# Mutating an antibody Fv against a Veillonella RelE/ParE family toxin

The target is a type II toxin-antitoxin system RelE/ParE family toxin from Veillonella, with the sequence: MIHKIVLSKIAKKDLRNILLSLKEKTEDLNLILQHQSEIIDNAFSLDIFPERYPLYHGKYNKKNLRKMVTKHYIILYSIKNKTVIINKILAQGMNI

The starting antibody Fv is: VH: QVQLVQSGAEVKKPGSSVKVSCKASGYTNKYYLVHWVRQAPGQGLEWMGEINPIVDLTDYNQRFKGRVTITADESTSTAYMELSSLRSEDTAVYYCARTYRSYLFHRAIWGQGTLVTVSS VL: DIVMTQTPLSLSVTPGQPASISCRSSQSLRSSDGSRNLHWYLQKPGQSPQLLIYEDSNRASGVPDRFSGSGSGTDFTLKISRVEAEDVGVYYCMQNKRKPLTFGQGTKLEIK

The two are predicted to dock like this:
Amino acid sequence: MIHKIVLSKIAKKDLRNILLSLKEKTEDLNLILQHQSEIIDNAFSLDIFPERYPLYHGKYNKKNLRKMVTKHYIILYSIKNKTVIINKILAQGMNI
Amino acid sequence: QVQLVQSGAEVKKPGSSVKVSCKASGYTNKYYLVHWVRQAPGQGLEWMGEINPIVDLTDYNQRFKGRVTITADESTSTAYMELSSLRSEDTAVYYCARTYRSYLFHRAIWGQGTLVTVSS
Amino acid sequence: DIVMTQTPLSLSVTPGQPASISCRSSQSLRSSDGSRNLHWYLQKPGQSPQLLIYEDSNRASGVPDRFSGSGSGTDFTLKISRVEAEDVGVYYCMQNKRKPLTFGQGTKLEIK
């Protein structure tokens, strides 16, 4: 079953802030694009089998979120009907 | 198959503005960046800026000193480039280009170009 | 800004003969991850630019194998082993290591 992927307002803001922070640290476009692609490719991979990642049991648990861990990021998301909602994007190592 | 269709040619007076549209026909479910590149007659290619429509994040070539504004409307799959305070040296063909999966110009799809003529 | 300098700016070639176009960048186009940020485009008369070579030496889909690219961090070459009539147009190198993205001045290739 193919799910639609939607970024929440919070997730869009998280992604925007991550990209702006990277731009302040480097002018190397490939590094910025690697981090952007890591987040976006992993988020959009949830269009199939979105239940493959475990439930998240931290402070955001009220939304029945799932947690995907990538090389540099954590993606918190929920599944509603045929839609995957990306709720939060965090750098790895943050206390959540 | 995605194709980019740009708005038609325009003739403008110095000091005015132009807004060129770039519509994707043939749907894709993929994320992308939209770039704008111009080419003055007999001259080379000049990158003007880009937009990441997912996060509404733009970046501009500083040579235009804030005269360029790039926007996108995801509901119509259309990007726009507006150039203000037009000068005769802004006479050029304006191209949009889209890249997939955050590739810059690797596998880019280009629009057909829009001639903007600035004359008094 | 990274300045891209092409030579020659104009090239007239007898059909069947080789052609070579050089591009030099004012800074290295290698990323810290080893990525190569130099690409070649052909703009045929009356057309939009089209990708020929990406990342120094990789041919884009549908590009004949008579086109080849090579380069180092600042010096790059596009070669056409045997020029054909359909190869006429303007060739541009372009860098995407950092913004603003910049192009060479272009090399006009004609058949004589």
């Amino acid at each position: 079953m193919i799910h639609k992927i939607v970024l929440s307002k919070i997730a869009k803001k998280d992604l925007r802030n991550i990209l702006l922070s990277l731009k302040e640290k480097t002018e190397d476009l490939n590094l910025i694009l690697q981090h952007q692609s890591e987040i976006i490719d992993n988020a959009f991979s949830l269009d199939i089998f979105p239940e493959r990642y475990p439930l998240y049991h931290g402070k955001y648990n009220k939304k029945n979120l799932r947690k995907m861990v990538t090389k540099h990021y954590i993606i918190l998301y929920s599944i509603k009907n045929k839609t995957v909602i990306i709720n939060k994007i965090l750098a790895q190592g943050m206390n959540i | 198959q995605v194709q980019l269709v740009q708005s038609g040619a325009e003739v403008k007076k110095p000091g005015s503005s132009v807004k060129v549209s770039c519509k994707a026909s043939g749907y894709t479910n993929k994320y992308y960046l939209v770039h704008w590149v111009r080419q003055a007659p007999g001259q080379g290619l000049e990158w003007m800026g880009e937009i990441n429509p997912i996060v509404d994040l733009t970046d501009y070539n500083q040579r235009f000193k804030g005269r360029v504004t790039i926007t996108a409307d995801e509901s119509t799959s259309t990007a726009y480039m507006e150039l203000s305070s037009l000068r005769s040296e802004d006479t050029a063909v304006y191209y949009c280009a889209r890249t997939y999966r955050s590739y810059l110009f690797h596998r880019a799809i280009w629009g057909q170009g829009t001639l903007v003529t600035v004359s008094s | 800004d990274i300045v891209m300098t092409q030579t020659p700016l104009s090239l007239s070639v007898t059909p069947g003969q080789p052609a070579s176009i050089s591009c030099r960048s004012s800074q290295s186009l290698r990323s810290s991850d080893g990525s190569r940020n130099l690409h070649w485009y052909l703009q045929k008369p009356g057309q939009s630019p089209q990708l020929l070579i990406y990342e120094d030496s990789n041919r884009a889909s549908g590009v004949p194998d008579r086109f080849s690219g090579s380069g180092s961090g600042t010096d790059f070459t596009l070669k056409i082993s045997r020029v054909e009539a359909e190869d006429v147009g303007v060739y541009y190198c372009m860098q995407n290591k950092r913004k603003p993205l910049t192009f060479g001045q272009g090399t006009k290739l004609e058949i004589k």

The site is mostly helical. It combines hydrophobic target residues (including L15, L19, L20, L29, L33, I40 and F44) with basic K12, R16 and K23 and polar N30, Q34, Q36 and S37. A loop contributes acidic E27 and D28, and a strand adds L7. Binder residues are marked heavy or light, and numbering is sequential along each chain.

All structures and outcomes are computed predictions, and none has been confirmed experimentally. Each candidate is compared with the baseline, the best design so far.

## Heavy D56Y and light D33Q

Heavy D56Y with light D33Q leaves predicted binding essentially unchanged, and the baseline stands. Heavy position 56 keeps its backbone hydrogen bond to target R16 despite the new side chain. Light position 33 trades a hydrogen bond to target Q34 for packing against L31, while light S31 loses its bond to target N30.

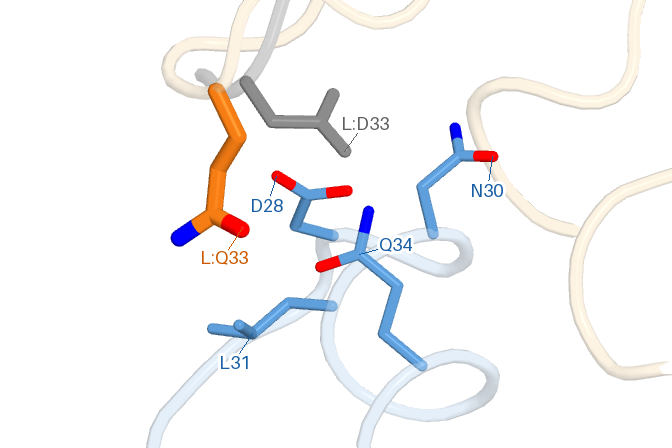
Light D33Q is shown with the old side chain in gray, the new in orange, and target D28, N30, L31 and Q34 in blue. Here and below, any dashes link polar atoms that lie close in one sampled model; the text counts only contacts that most of the models share.

## Heavy L33Y and L57V

Heavy L33Y with L57V is strongly disfavored by the calculation and is discarded. The tyrosine gains a hydrogen bond to target Q36, but the shorter valine no longer reaches target L19 and L20. Heavy D56 and D59 also lose their links to target R16 and K23. Leucine may anchor this loop, although the tyrosine could share the blame.

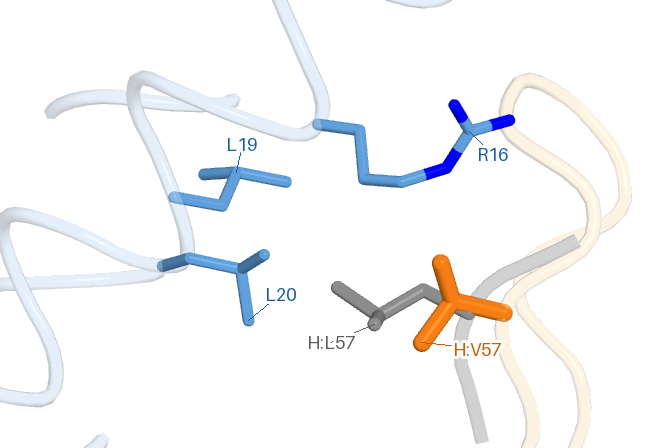
Heavy L57V is shown beside target R16, L19 and L20.

## Heavy I54V and L57T

Heavy I54V with L57T comes out behind in the prediction. The valine settles against target L7 and I40, and heavy D56 gains a salt bridge to target K12. The small, polar threonine, however, leaves target L19 and L20 for R16, a hydrophobic loss that plausibly outweighs those gains.

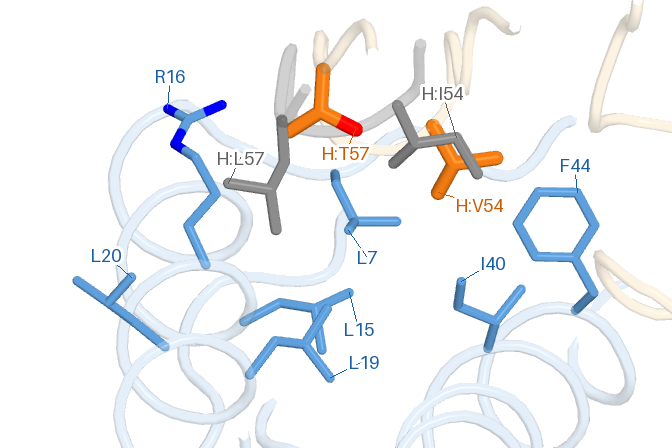
Heavy I54V and L57T appear with target L7, L15, R16, L19, L20, I40 and F44.

## Heavy R107P, light R30L and light R36Q

The predicted effect of heavy R107P with light R30L and R36Q is negative. None of these positions touches the target consistently, before or after, and contacts appear elsewhere, including a salt bridge from heavy E74 to target K12. The contacts do not explain the result.

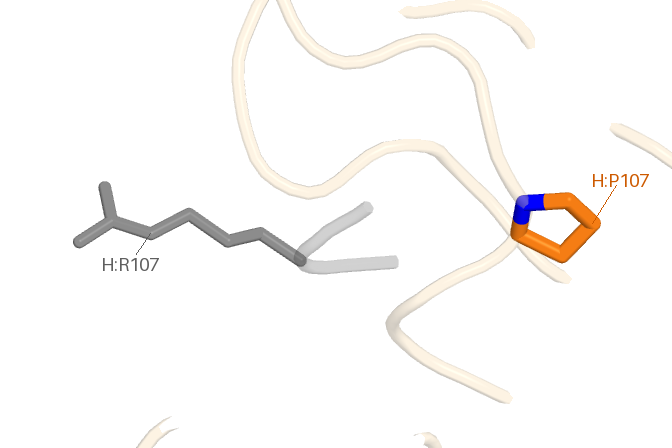
Heavy R107P is shown with the old binder laid onto the new pose and no target residue close enough to draw.

## Heavy S102L and light D33N

Predicted binding is improved by heavy S102L with light D33N, and both enter the baseline. Heavy position 102 moves from target L33 to I40, a suitable hydrophobic partner for leucine. The neutral asparagine preserves the hydrogen bond to target Q34 and adds packing against L31. Either mutation may drive the gain, which comes despite lost hydrogen bonds from heavy N52 to target Q36 and from light S31 to target N30.

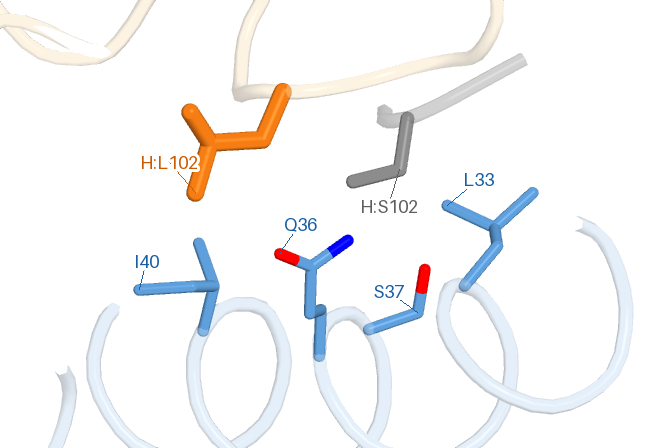
Heavy S102L is shown among target L33, Q36, S37 and I40.

## Light S31H and K97Y

Light S31H with K97Y comes out far behind in the prediction. Histidine rests against target D28 where serine made a hydrogen bond, and light position 97 loses its main-chain bond to target L29. Heavy-chain packing against target I40 and F44 also disappears, suggesting that added bulk at one or both positions disturbs the wider interface.

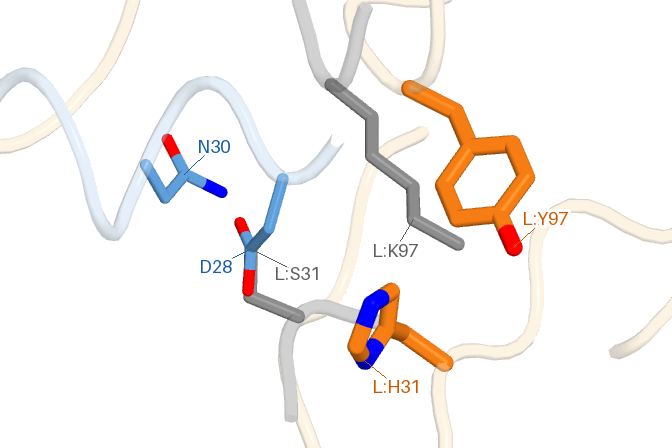
Light K97Y and S31H appear with target D28 and N30.

## Light N37Y and N96V

With light N37Y and N96V, predicted binding is reduced. The tyrosine replaces a hydrogen bond to target N30 with packing and bonds to D28 instead, while light position 96 still only grazes target L29. The pose shifts, perhaps to accommodate the ring, and heavy L102 leaves target I40.

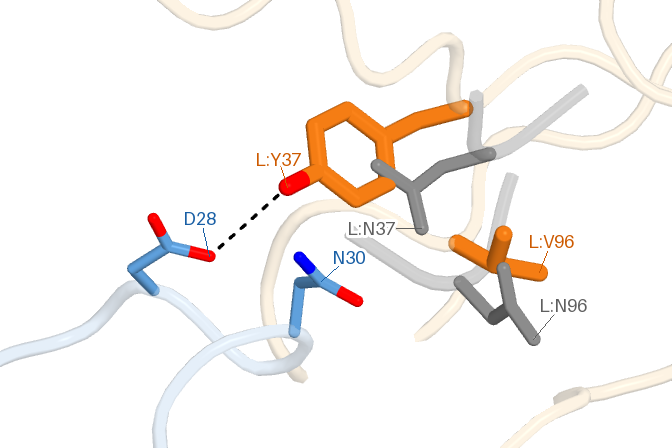
Light N37Y and N96V are shown with target D28 and N30.

## Heavy I54L and light K99F

Heavy I54L with light K99F is favored by the calculation and becomes the baseline. Heavy position 54 lies against target K12 both before and after. Phenylalanine maintains the lysine's packing against target L29 while removing a positive charge near target K23. Relief of that repulsion is a plausible cause, though it is not isolated, and heavy N52 also regains its bond to target Q36.

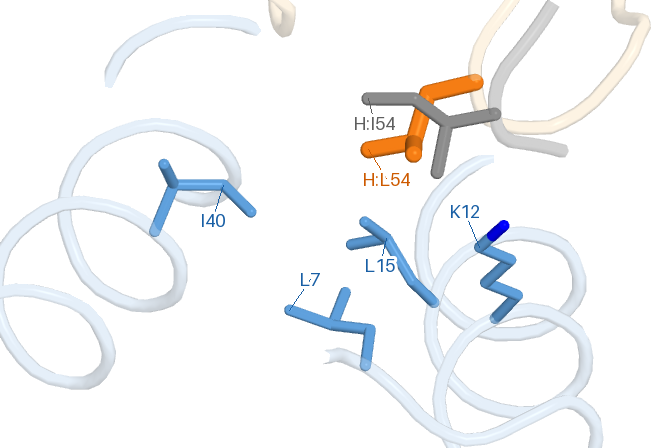
Heavy I54L is shown among target L7, K12, L15 and I40.

## Heavy L57K and light N96F

The calculation disfavors heavy L57K with light N96F. The phenylalanine adds packing against target L29 and L33, but the lysine gives up leucine's contacts with target R16, L19 and L20 and brings a like charge near K23. This again suggests a need for leucine at heavy position 57.

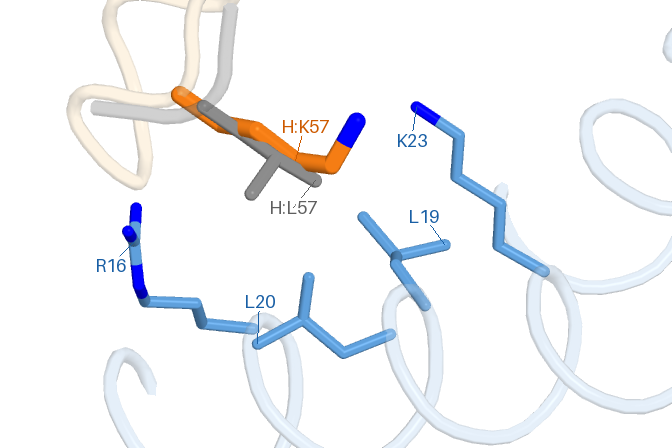
Heavy L57K appears beside target R16, L19, L20 and K23.

## Heavy L104I and light F99Y

Heavy L104I with light F99Y comes out about level in the prediction, and neither is kept. Isoleucine turns a marginal contact with target L33 into packing against L29 and L33, without evident benefit. Either aromatic ring at light position 99 covers target L29.

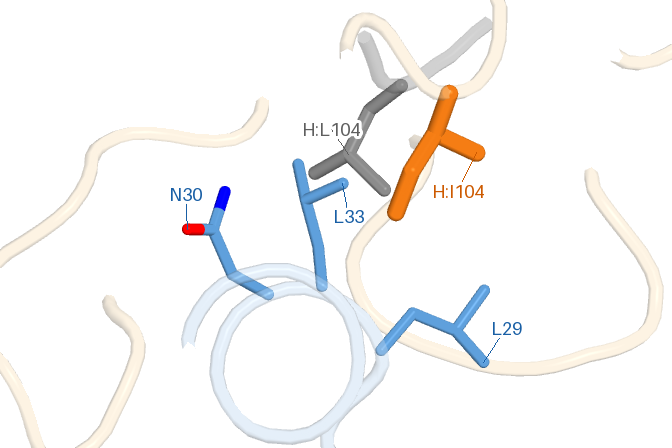
Heavy L104I is shown with target L29, N30 and L33.

## Heavy L102V and light S35H

The predicted effect of heavy L102V with light S35H is neutral, so the baseline holds. The smaller valine withdraws from target Q36 and I40, and histidine retains serine's packing against target N30 without its hydrogen bond. New contacts between heavy Y31 and target Q36 may compensate.

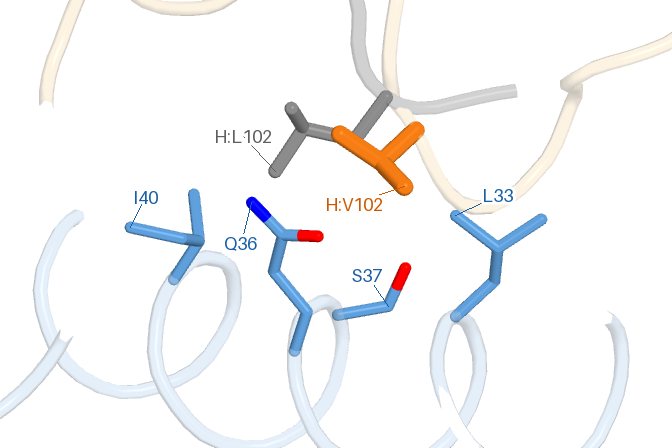
Heavy L102V appears with target L33, Q36, S37 and I40.

## Heavy L54E, heavy L102V and light S31G

Predicted binding is about the same with heavy L54E, heavy L102V and light S31G, and none is retained. Glutamate converts packing against target K12 into a salt bridge, and here the valine contacts target L33, Q36, S37 and I40. Glycine forfeits the hydrogen bond to target D28, which therefore seems dispensable in this setting.

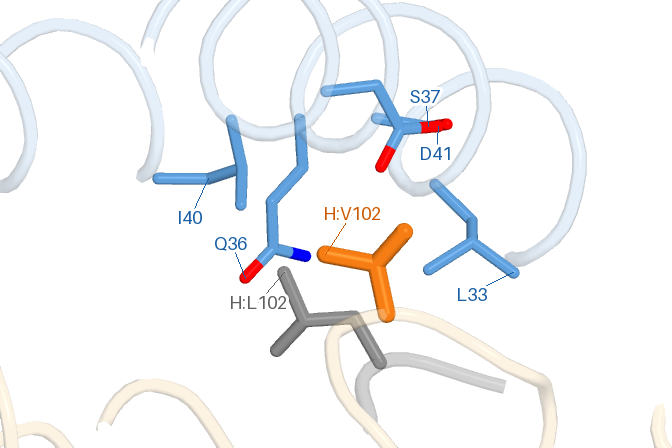
Heavy L102V is shown among target L33, Q36, S37, I40 and D41.

## Heavy Y103S, light K97Y and light R98K

Heavy Y103S with light K97Y and R98K comes out ahead in the prediction, and all three join the baseline. Heavy position 103 remains at the edge of target L33, and light K98 preserves the packing and salt bridge with target E27. Light Y97 adds packing against target D28 while keeping the main-chain bond to L29. Its own contribution is not isolated, but its earlier setback may reflect the accompanying light S31H or the different baseline.

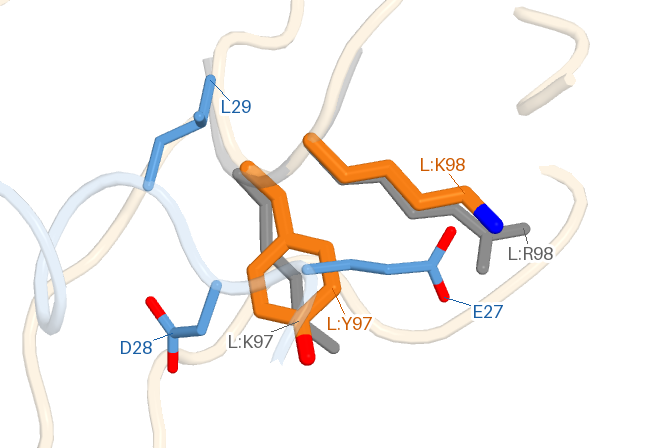
Light K97Y and R98K appear beside target E27, D28 and L29.

## Heavy H106Y and light S32E

Heavy H106Y with light S32E is neither favored nor disfavored by the calculation and is set aside. Heavy position 106 makes no lasting target contact in either form. Light position 32 bonds to target D28 through the backbone, an interaction that glutamate preserves.

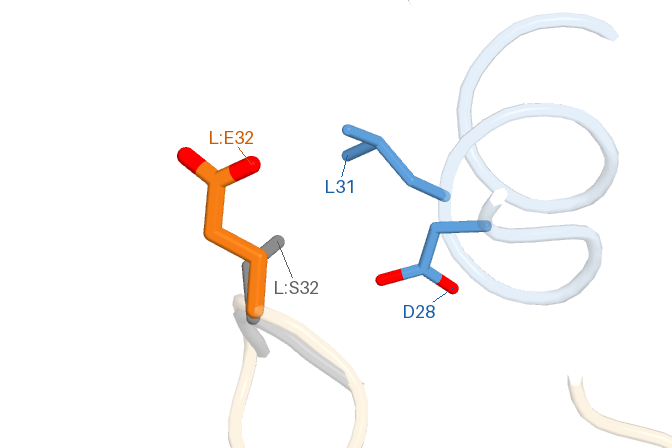
Light S32E is shown with target D28 and L31.

## Light S32R and N33Y

Light S32R with N33Y leaves predicted binding roughly unchanged, and the baseline remains. The arginine loses the backbone bond to target D28, and the tyrosine exchanges a hydrogen bond to target Q34 for packing against L31. That hydrophobic contact may offset the polar losses.

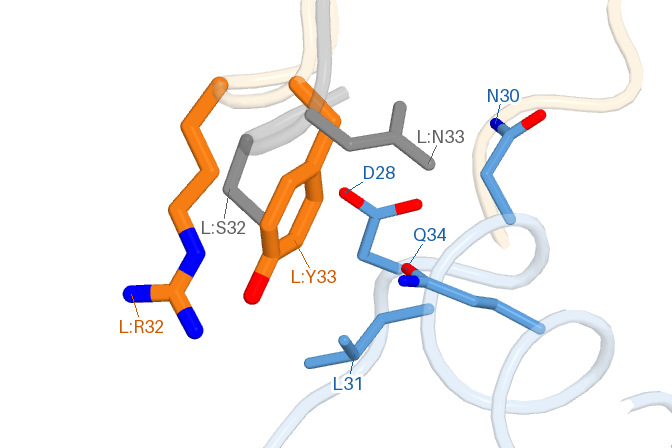
Light N33Y and S32R appear with target D28, N30, L31 and Q34.

## The resulting design

The best design carries heavy I54L, S102L and Y103S with light D33N, K97Y, R98K and K99F. It comes out far ahead of the start in the prediction, and its interface is modelled with confidence.

Its sequence is: VH: QVQLVQSGAEVKKPGSSVKVSCKASGYTNKYYLVHWVRQAPGQGLEWMGEINPLVDLTDYNQRFKGRVTITADESTSTAYMELSSLRSEDTAVYYCARTYRLSLFHRAIWGQGTLVTVSS VL: DIVMTQTPLSLSVTPGQPASISCRSSQSLRSSNGSRNLHWYLQKPGQSPQLLIYEDSNRASGVPDRFSGSGSGTDFTLKISRVEAEDVGVYYCMQNYKFPLTFGQGTKLEIK

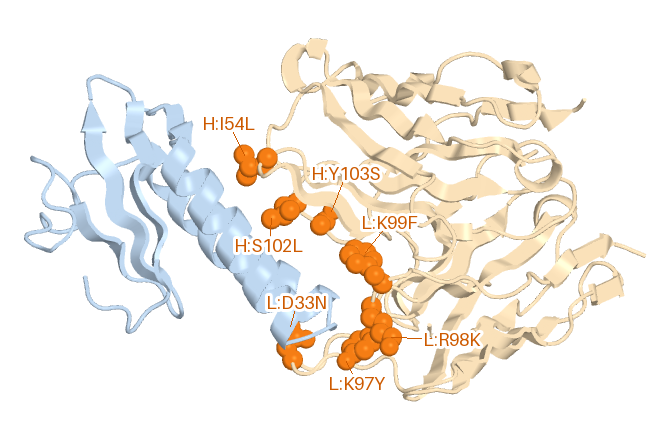
The whole complex shows the target in pale blue, the binder in pale orange, and side chains that differ from the start as orange spheres.

## What this target wants from a binder

Because the mutations come in groups, preferences at single positions are inferences. On the heavy chain, the predictions favor L57 against target L19 and L20, flanked by backbone bonds from heavy V55 and D56 to target R16 and a salt bridge from heavy D59 to target K23. Heavy position 102 suits an aliphatic side chain near target Q36 and I40, with leucine and valine faring similarly. Heavy Y31 and L104 extend the packing to target F44 and L33, respectively.

On the light chain, the predictions favor an uncharged aromatic residue at 99 against target L29, a basic residue at 98 for target E27, and an intact main-chain bond from 97 to target L29, which tyrosine can combine with packing. Small polar residues at light 31, 33 and 37 bond to target D28, Q34 and N30, although light positions 32 and 33 tolerate variety.

The calculation disfavors candidates that put a shorter, polar or charged residue in place of heavy L57, place rings at light 31 or 37, or make light N96 hydrophobic. Positive charge near target K23 also appears best avoided.